# Fitting an antibody to an acidic face of acyl carrier protein

A surface crowded with carboxylates is hard to bind, because each one that is buried gives up water and needs a partner in return. This site on the acyl carrier protein of Strongylidae mixes such groups with exposed backbone and hydrophobic side chains, so a binder must satisfy polar and nonpolar chemistry side by side.

The target sequence: MSGKVLCFWLIWFSQVEVFGPFDPPKQLTFKQVEERVLKAIRAWDRFPADKETLLKLEADFSKDLGFDSLDQVEIMMAVEDEFGFEIPLEDSEKLKTPRDVFKYVCEREDVFE

The starting antibody Fv: VH: EVQLQQSGAELVKPGASVKLSCTASGFTSTSQWMHWVKQRPEQGLEWIGRINLSDGEAKYDPKFQGKATITADTSSNTAYLQLSSLTSEDTAVYYCARKTSLEYWGQGTTLTVSS VL: DIVLTQSQKFMSTSVGDRVSVTCKASQNVDYRLAWYQQKPGQSPKALIYSVARRSSGVPDRFTGSGSGTDFTLTISNVQSEDLAEYFCQQFSYSPYTFGGGTKLEIK

Folding the sequences together gives this model.
């Protein structure tokens, strides 16, 4: 191994938890993205408390949660607030479940596991 | 309670630079967005740009590129607006605002550029 | 850039009346249109986001409506404290843009 700037190589060999002036880049995990997506949806000001137990990755915003088109726009705004990027209208129209949002965020944040 | 506290009024000379600040406190911390807005009586409200407080990435209205630089200190929930090469056209009230829809606004900072 | 036109720069009304402030967008902004109130000497205050959703603490007499490119803020039962300037704003496409404002006067 001849590369002097192979930071991933140094991270591999430093599994002994050294964090001083050499800190690894922070990278989101699937679990962190999932947790933050659900957190963002719950943070929507109008999220109904009686639907907390229905909020699952596979729950369809319209069919399972009863959210209309305006509700769904506000949910996408809450996701944008949480992650700090814009979701164009043409993309947001395709996101029907929290899992769809999760996949979209993973793609935008370059999260791969 | 949500508060956006902005730095105090500035009186500066043409050609100088100035750095305005905006600090968020309270339970609005789930939003990563901080916006800057310029207000002049004759030109109304103008969106300058926004910054993602988590990674420091900023985007601008093209009219303000080269004039404005938006930065952040994520550890203090503070955003900054730096204005360079000041002219009389930069005399305005500058607001910060939070969330995608600009739901929370600071009190405003008056900037006066005068020789 | 998306242009928002508030054709009424000034409106005059009386306490108890119903008034409508209009905003026309140069293209479709979907539901991402907000309304702000600015009283003299104060910063803007959010009234409506997403066309029709009242921000927290905004009285029921403020209602938003519209679709496509035509939007309306309606103030029912106008109160003396509603003396302010009203702005629409789109946040669908960067750069975000504001309407020119409508000043509401109470006789």
């Amino acid at each position: 191994m001849s590369g002097k700037v192979l930071c991933f190589w140094l991270i591999w060999f430093s599994q002994v938890e050294v964090f001083g002036p050499f800190d690894p880049p922070k990278q989101l995990t699937f679990k962190q993205v999932e947790e933050r997506v659900l957190k963002a949806i719950r943070a929507w000001d109008r999220f109904p408390a009686d639907k907390e137990t229905l909020l699952k990755l596979e729950a369809d915003f319209s069919k399972d949660l009863g959210f209309d088109s305006l509700d769904q726009v506000e949910i996408m705004m809450a996701v944008e607030d949480e992650f700090g990027f814009e979701i164009p209208l043409e993309d947001s129209e395709k996101l029907k479940t929290p899992r769809d949002v999760f996949k979209y965020v993973c793609e935008r944040e370059d999260v791969f596991e | 309670e949500v508060q956006l506290q902005q730095s105090g009024a500035e009186l500066v000379k043409p050609g100088a630079s100035v750095k305005l600040s905006c600090t968020a406190s309270g339970f609005t911390s789930t939003s990563q967005w901080m916006h800057w807005v310029k207000q002049r009586p004759e030109q109304g409200l103008e969106w300058i740009g926004r910054i993602n407080l988590s990674d420091g990435e900023a985007k601008y209205d093209p009219k303000f590129q080269g004039k404005a630089t938006i930065t952040a200190d994520t550890s203090s929930n503070t955003a900054y607006l730096q204005l360079s090469s000041l002219t009389s056209e930069d005399t305005a009230v500058y607001y910060c605002a939070r969330k995608t829809s600009l739901e929370y606004w600071g009190q405003g900072t008056t900037l006066t550029v005068s020789s | 850039d998306i242009v928002l036109t508030q054709s009424q720069k000034f409106m005059s009304t009386s306490v108890g009346d119903r008034v409508s402030v209009t905003c026309k967008a140069s293209q479709n902004v979907d539901y991402r249109l907000a309304w702000y109130q600015q009283k003299p000497g104060q910063s803007p205050k959010a009234l409506i986001y997403s066309v029709a959703r009242r921000s927290s603490g905004v009285p029921d007499r403020f209602t938003g409506s519209g679709s496509g490119t035509d939007f309306t803020l309606t103030i029912s039962n106008v109160q003396s404290e509603d003396l302010a300037e009203y702005f629409c704003q789109q946040f669908s496409y960067s750069p975000y843009t504001f309407g020119g404002g409508t000043k509401l006067e109470i006789k």

The prefixes H: and L: mark the antibody's heavy and light chains, each numbered sequentially, and unprefixed residues belong to the target. All structures and effects on binding are a prediction model's presumably reasonable guesses, not measurements. Each mutant is built from and compared with the reference, the best design so far, and its substitutions are kept only if it becomes the new reference.

## H:S31W + H:R50V

This pair is predicted to destabilize the complex greatly. In the reference, H:Ser31 hydrogen-bonds to Asp81 and H:Arg50 forms a salt bridge with Glu86. The mutant cannot be placed reliably on the target. Valine cannot pair with a carboxylate, and tryptophan may crowd Asp81, so either could be responsible.

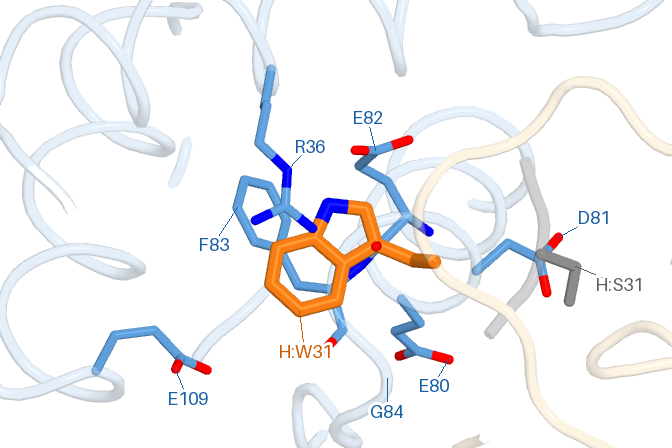
H:S31W is overlaid on the reference pose near Asp81 and Glu82, with the old side chain gray, the new one orange and target residues blue. The close-ups each come from a single predicted structure, whose polar contacts are dashed; the text counts only contacts that most of the models share.

## H:W33S + H:T100M

The predicted effect is negative. H:Trp33 normally lies against Asp81, Gly84 and Phe85 and bonds to the Glu80 backbone, while H:Thr100, in CDR-H3, touches Met77 and hydrogen-bonds to Asp81. The new pose is uncertain, but losing both a broad ring and a hydroxyl plausibly costs packing and polar contact.

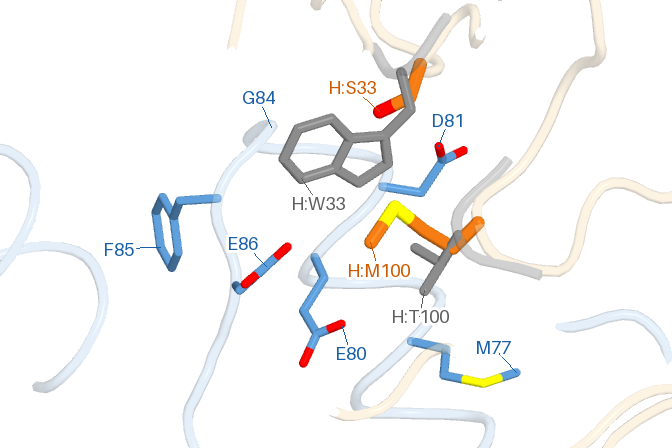
H:W33S + H:T100M appears with Met77, Glu80, Asp81 and Gly84.

## L:S50F + L:Y96E

These substitutions are computed to be unfavorable. L:Phe50 reaches beyond serine's contact with Leu70 to Val73, Glu74 and Met77. However, L:Glu96 loses tyrosine's hydrogen bond to Glu86, and H:Trp33 loses its bond to Glu80. The extra packing apparently cannot offset these losses and an added negative charge.

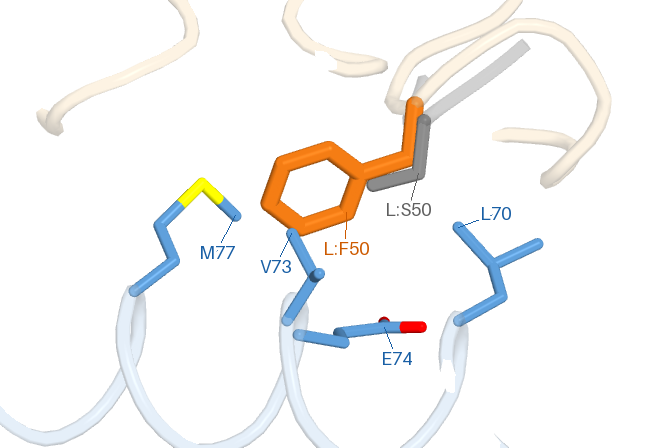
L:S50F is shown beside Leu70, Val73, Glu74 and Met77.

## L:Y49N + L:R53Q + L:S94N

The predicted effect is neutral. L:Gln53 gives up arginine's salt bridges to Asp71 and Glu74, but replaces a like-charge encounter with Arg46 by a hydrogen bond. Framework residue L:Asn49 only grazes Glu74, where tyrosine packs, while L:Asn94 gains a bond to Glu86 and L:Ser50 one to Glu74. Gains and losses seem to cancel.

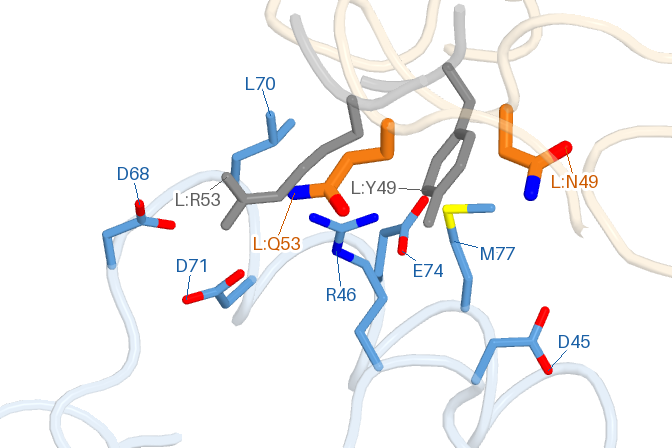
L:Y49N + L:R53Q is drawn with Arg46, Asp71 and Glu74.

## H:R50L + L:D30I + L:R53K

A large destabilization is predicted, and no dependable pose emerges. Leucine cannot keep the H:Arg50 bridge to Glu86, a likely cost. Isoleucine also replaces L:Asp30 against Leu89, and lysine, though still positive, may not span Asp71 and Glu74 as the forked end of L:Arg53 does.

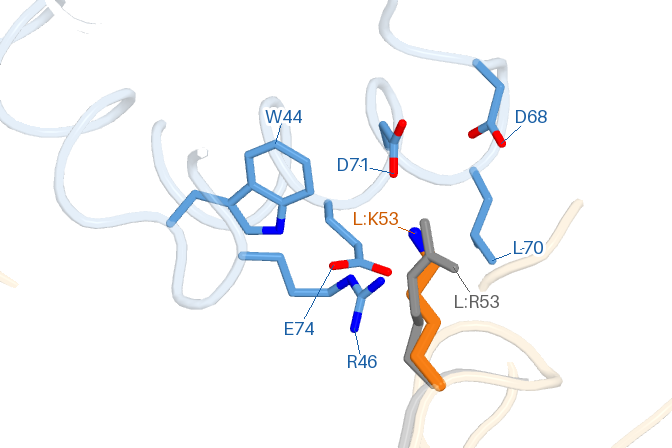
L:R53K is overlaid on the reference pose near Arg46, Asp71 and Glu74.

## H:T100P + L:Y31H + L:R32Y

This mutant is computed to be highly unfavorable. Its placement is unresolved, so only the old contacts offer clues. Proline lacks both the hydroxyl and the backbone NH that H:Thr100 can offer Asp81. In CDR-L1, the L:Arg32 bridge to Glu80 becomes impossible, and a smaller ring replaces L:Tyr31 beside Leu70 and Val73.

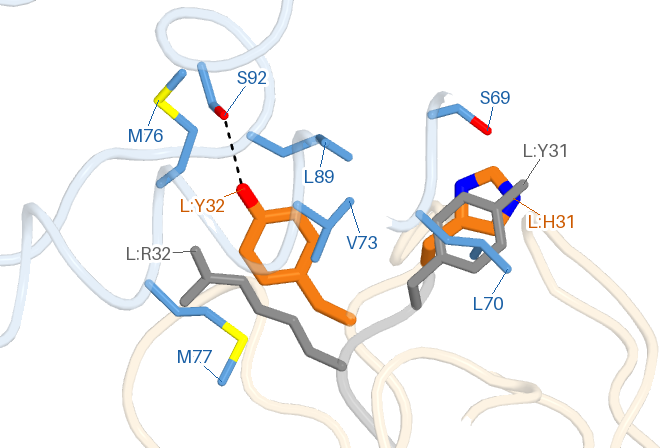
L:Y31H + L:R32Y is shown with Leu70, Val73 and Met77.

## H:Q32I + H:W33Y + L:S50Y

The predicted effect is strongly negative, with no trustworthy pose. The side chains of H:Gln32 and H:Trp33 bond to the backbone of Glu82 and Glu80, respectively. Isoleucine cannot do this, and tyrosine holds its donor elsewhere. A bulky L:Tyr50 might also fit poorly beside Leu70.

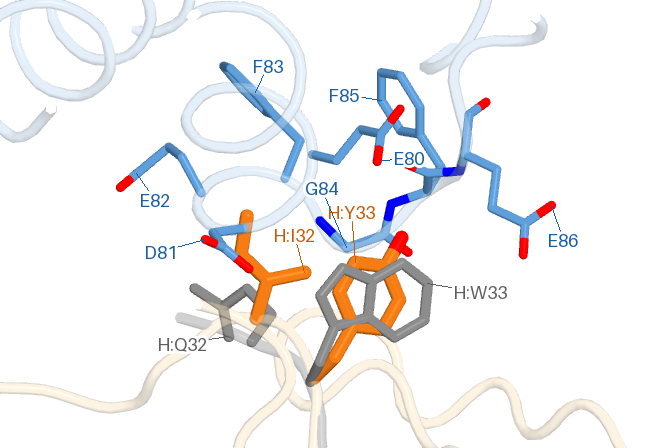
H:Q32I + H:W33Y is overlaid on the reference pose along Glu80 through Glu86.

## H:W33S + H:R50H + H:T100W

Together these are predicted to destabilize the complex. H:Trp100 bonds to the Glu80 backbone and covers Asp81 and Phe85, taking over part of the role of H:Trp33. Yet H:Ser33 and H:His50 make no lasting contact, and the new ring apparently cannot compensate for the lost Glu86 bridge and Asp81 hydrogen bonds.

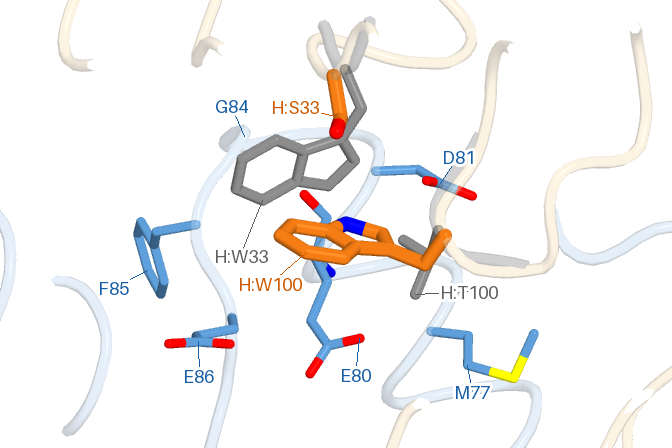
H:W33S + H:T100W appears near Glu80, Asp81 and Glu86, with the reference overlaid on the new pose.

## H:E57R + L:R53Q

This pair is predicted to stabilize the complex. In CDR-H2, a glutamate with no steady partner becomes H:Arg57, which bridges to Glu109, and nearby H:Lys59 gains a bridge to Glu86. L:Gln53 retains only contact with Arg46, while L:Tyr49 and L:Ser50 gain bonds to Asp45 and Glu74. Charge reversal facing an acidic surface is a plausible cause, though it is not tested alone. The mutant becomes the reference.

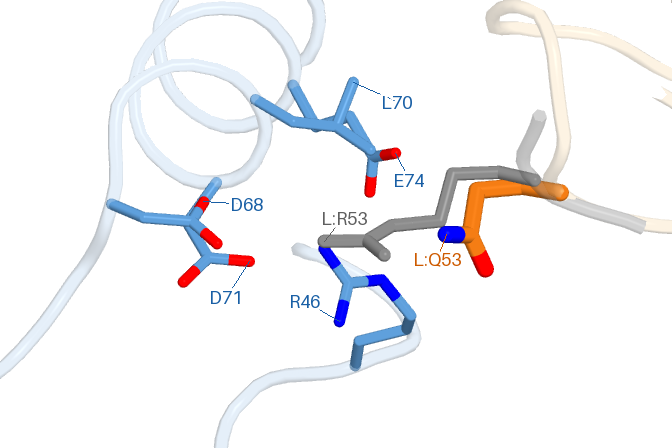
L:R53Q is drawn with Arg46, Leu70, Asp71 and Glu74.

## H:R50Y + L:S50P + L:Y96F

The computed result is very unfavorable, and the binding geometry is uncertain. Glu86 is deprived of both the H:Arg50 charge and the L:Tyr96 hydroxyl, while proline removes the L:Ser50 hydroxyl that bonds to Glu74. Taking partners from these carboxylates probably explains the decline.

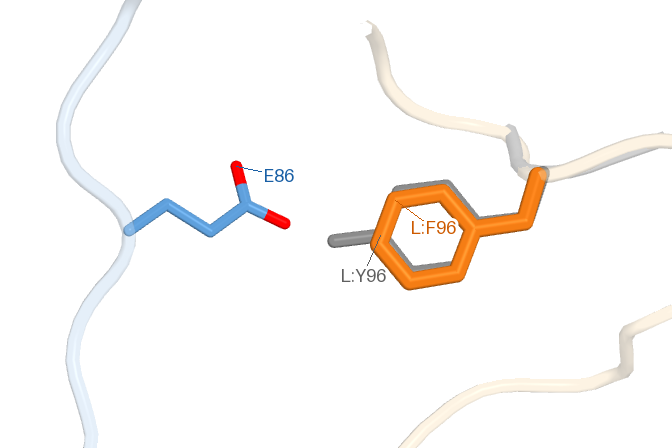
L:Y96F is overlaid on the reference pose beside Glu86.

## H:N52S + L:Y96R

Here the predicted effect is negative. H:Asn52 hydrogen-bonds to the backbone of Phe83 and Gly84, whereas the shorter serine merely brushes Gly84. L:Arg96 loses tyrosine's bond to Glu86 and finds no stable partner. Even on an acidic target, a positive charge seems to need suitable geometry.

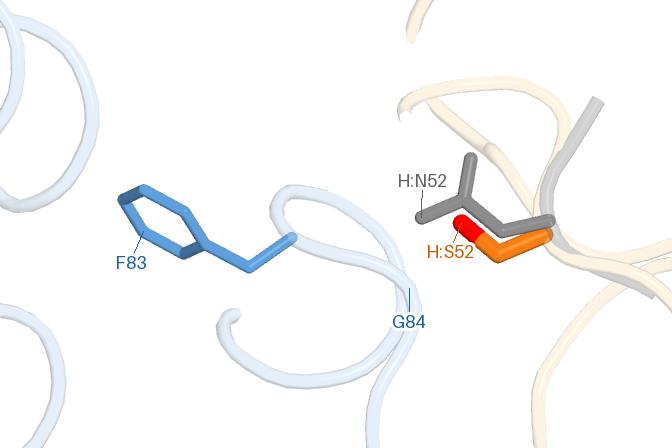
H:N52S appears with Phe83 and Gly84, with the reference overlaid on the new pose.

## H:W33L + H:D55N + L:Q53R

This combination is computed to be favorable. Restored L:Arg53 again bridges Asp71 and Glu74 and rests against Leu70, despite nearby Arg46. H:Leu33 keeps contact with Gly84 but not Phe85, and H:Asn55 sheds a negative charge while lightly touching Val16 and Phe19. Better charge matching may outweigh the lost bonds from L:Tyr49 to Asp45 and L:Tyr96 to Glu86. All three substitutions pass into the new reference.

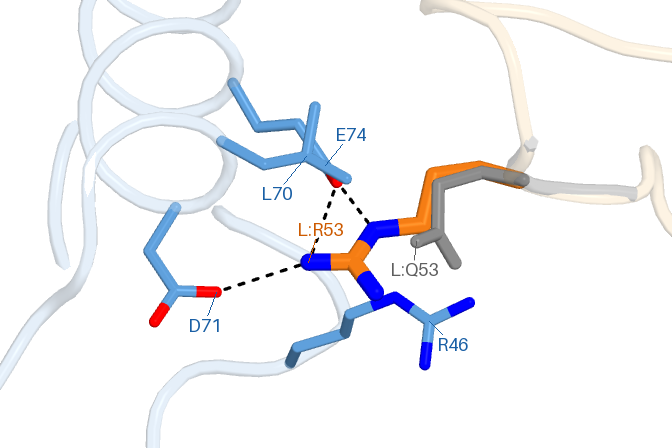
L:Q53R appears with Arg46, Asp71 and Glu74, with the reference overlaid on the new pose.

## H:R57L + L:Y31F + L:F91Q

These changes are predicted to destabilize the complex severely. H:Leu57 loses the Glu109 bridge, and L:Gln91 scarcely reaches Met77, whose nonpolar side chain suits the original phenylalanine. L:Phe31 still covers Leu70 and Val73, making the other two substitutions likelier causes.

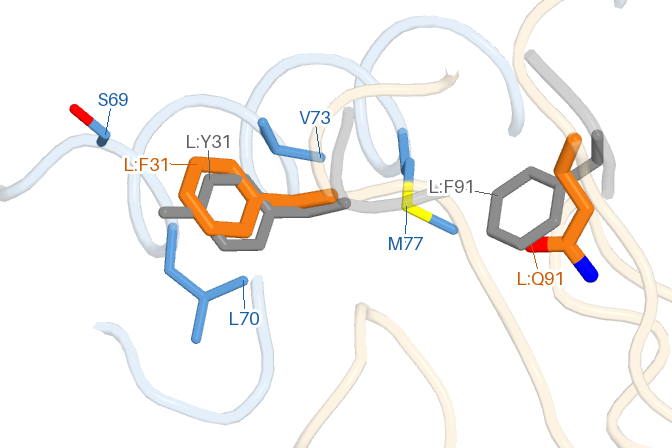
L:Y31F + L:F91Q is shown against Leu70, Val73 and Met77.

## H:Q32K + H:T100V + L:S55Q

Predicted stability is essentially unchanged. H:Lys32 keeps the backbone bond to Asp81 and adds a bridge to Glu82, but approaches positive Arg36. H:Val100 trades its side-chain bond to Asp81 for packing against Met77, Glu80 and Asp81. Neither L:Ser55 nor L:Gln55 engages the target steadily. The trade-offs may balance.

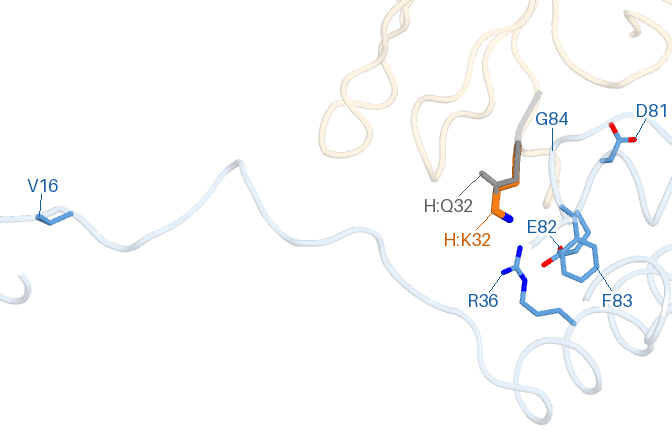
H:Q32K is drawn with Arg36, Asp81, Glu82 and Phe83.

## H:S31L + H:L33P + H:N52S

A strongly negative effect is predicted. H:Leu31 loses serine's bond to Asp81, H:Pro33 only skims Glu80 and Gly84, and H:Ser52 holds the backbone of Gly84 but not Phe83. The antibody shifts, gaining contact with Phe22 but losing the backbone bond between H:Gln32 and Asp81. The original residues probably help align these loops with the target.

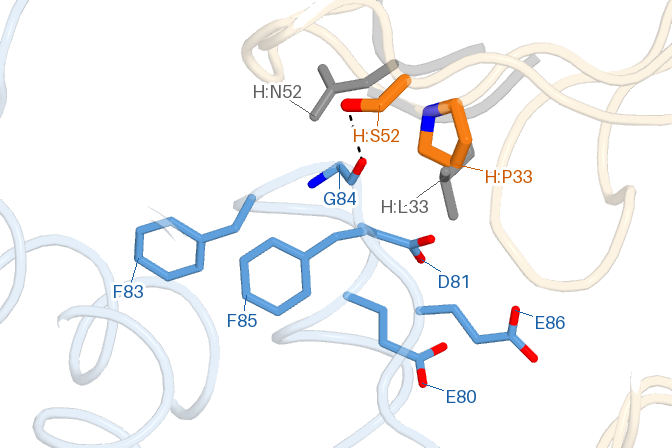
H:L33P + H:N52S is shown near Glu80, Phe83 and Gly84.

## H:Q32K + L:S92Q + L:S94T

The predicted effect is positive. H:Lys32 again adds a bridge to Glu82. In CDR-L3, two largely idle serines give way to L:Gln92 against Leu89 and L:Thr94 against Glu86, and L:Tyr93 gains contact with Glu90. Since H:Q32K also occurs in a neutral mutant, the benefit may come from this wider contact or from retaining H:Thr100. This mutant becomes the reference.

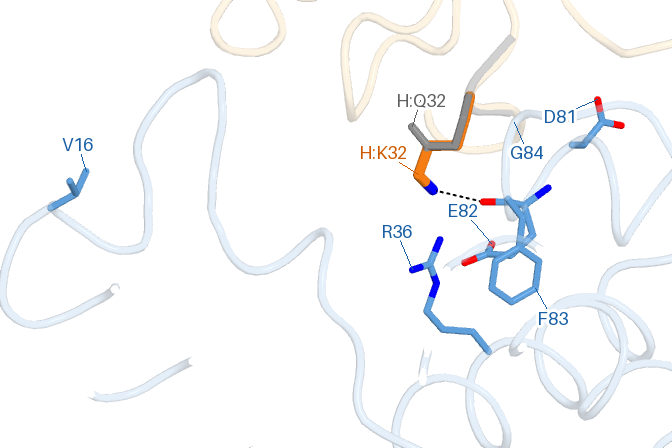
H:Q32K appears beside Arg36, Asp81 and Glu82.

## L:Y31G + L:Y49K + L:R53N

This set is computed to be about neutral. Glycine surrenders most of the L:Tyr31 packing on Ser69, Leu70 and Val73, and L:Asn53 replaces arginine's bridges with a hydrogen bond to Glu74. In return, L:Lys49 turns a hydrogen bond to Asp45 into a salt bridge, and the like-charge contact with Arg46 disappears, which may compensate.

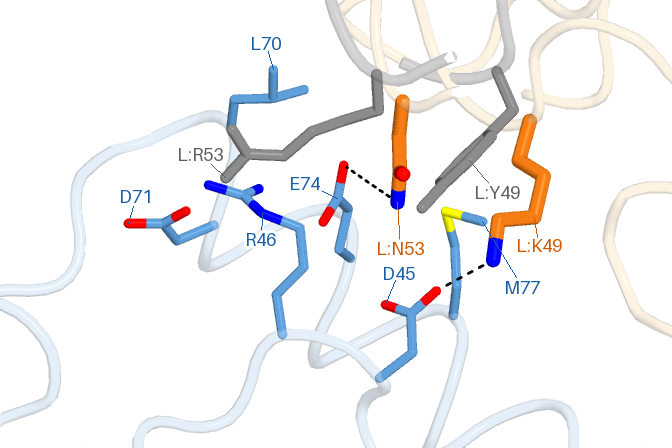
L:Y49K + L:R53N is drawn with Asp45, Arg46, Asp71 and Glu74.

## H:K99L + L:S50E + L:F91N

The mutant is predicted to destabilize the complex greatly, and its pose cannot be settled. Leucine removes a positive charge beside Asp81, glutamate replaces the serine bonded to Glu74, and asparagine removes the ring against Met77. Charge repulsion and lost hydrophobic contact are both plausible causes.

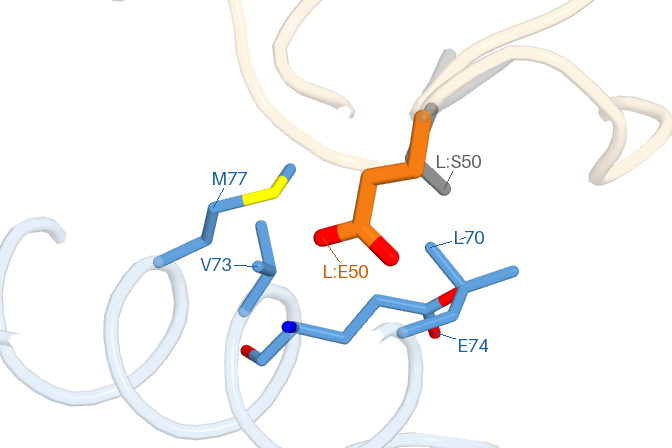
L:S50E is overlaid on the reference pose near Leu70, Glu74 and Met77.

## The final design and what the target wants

The best design carries H:Q32K + H:W33L + H:D55N + H:E57R + L:S92Q + L:S94T. It is computed to be far more favorable than the start, and its interface is modelled with confidence.

Its sequence: VH: EVQLQQSGAELVKPGASVKLSCTASGFTSTSKLMHWVKQRPEQGLEWIGRINLSNGRAKYDPKFQGKATITADTSSNTAYLQLSSLTSEDTAVYYCARKTSLEYWGQGTTLTVSS VL: DIVLTQSQKFMSTSVGDRVSVTCKASQNVDYRLAWYQQKPGQSPKALIYSVARRSSGVPDRFTGSGSGTDFTLTISNVQSEDLAEYFCQQFQYTPYTFGGGTKLEIK

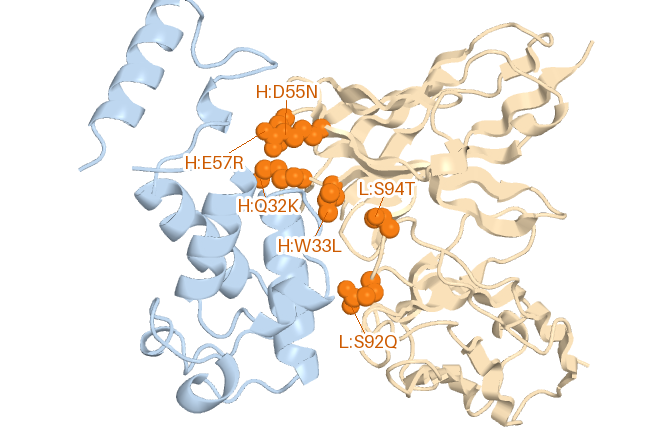
The final complex shows the target in pale blue and the antibody in pale orange, with side chains that differ from the start as orange spheres.

Every mutant combines substitutions, so preferences at single positions are inferences. The predictions favor positive side chains that reach particular carboxylates: H:Arg50 and H:Lys59 at Glu86, H:Arg57 at Glu109, H:Lys32 at Glu82 and L:Arg32 at Glu80. L:Arg53 suits Asp71 and Glu74, although neutral amides are tolerated there in some combinations.

They also favor compact hydrogen-bonding residues, with H:Ser31 and H:Thr100 at Asp81, L:Ser50 at Glu74, and H:Asn52 along the backbone of Phe83 and Gly84. Packing completes the interface, through L:Phe91 on Met77, H:Leu33 on Gly84, and L:Gln92 and L:Thr94 on Leu89 and Glu86. Valine can stand in for H:Thr100, and L:Tyr31 appears dispensable when other changes compensate.

The predictions argue against replacing H:Arg50, shortening H:Asn52, making L:Phe91 polar, putting proline in the contact loops, or adding acidic side chains near the target's carboxylates.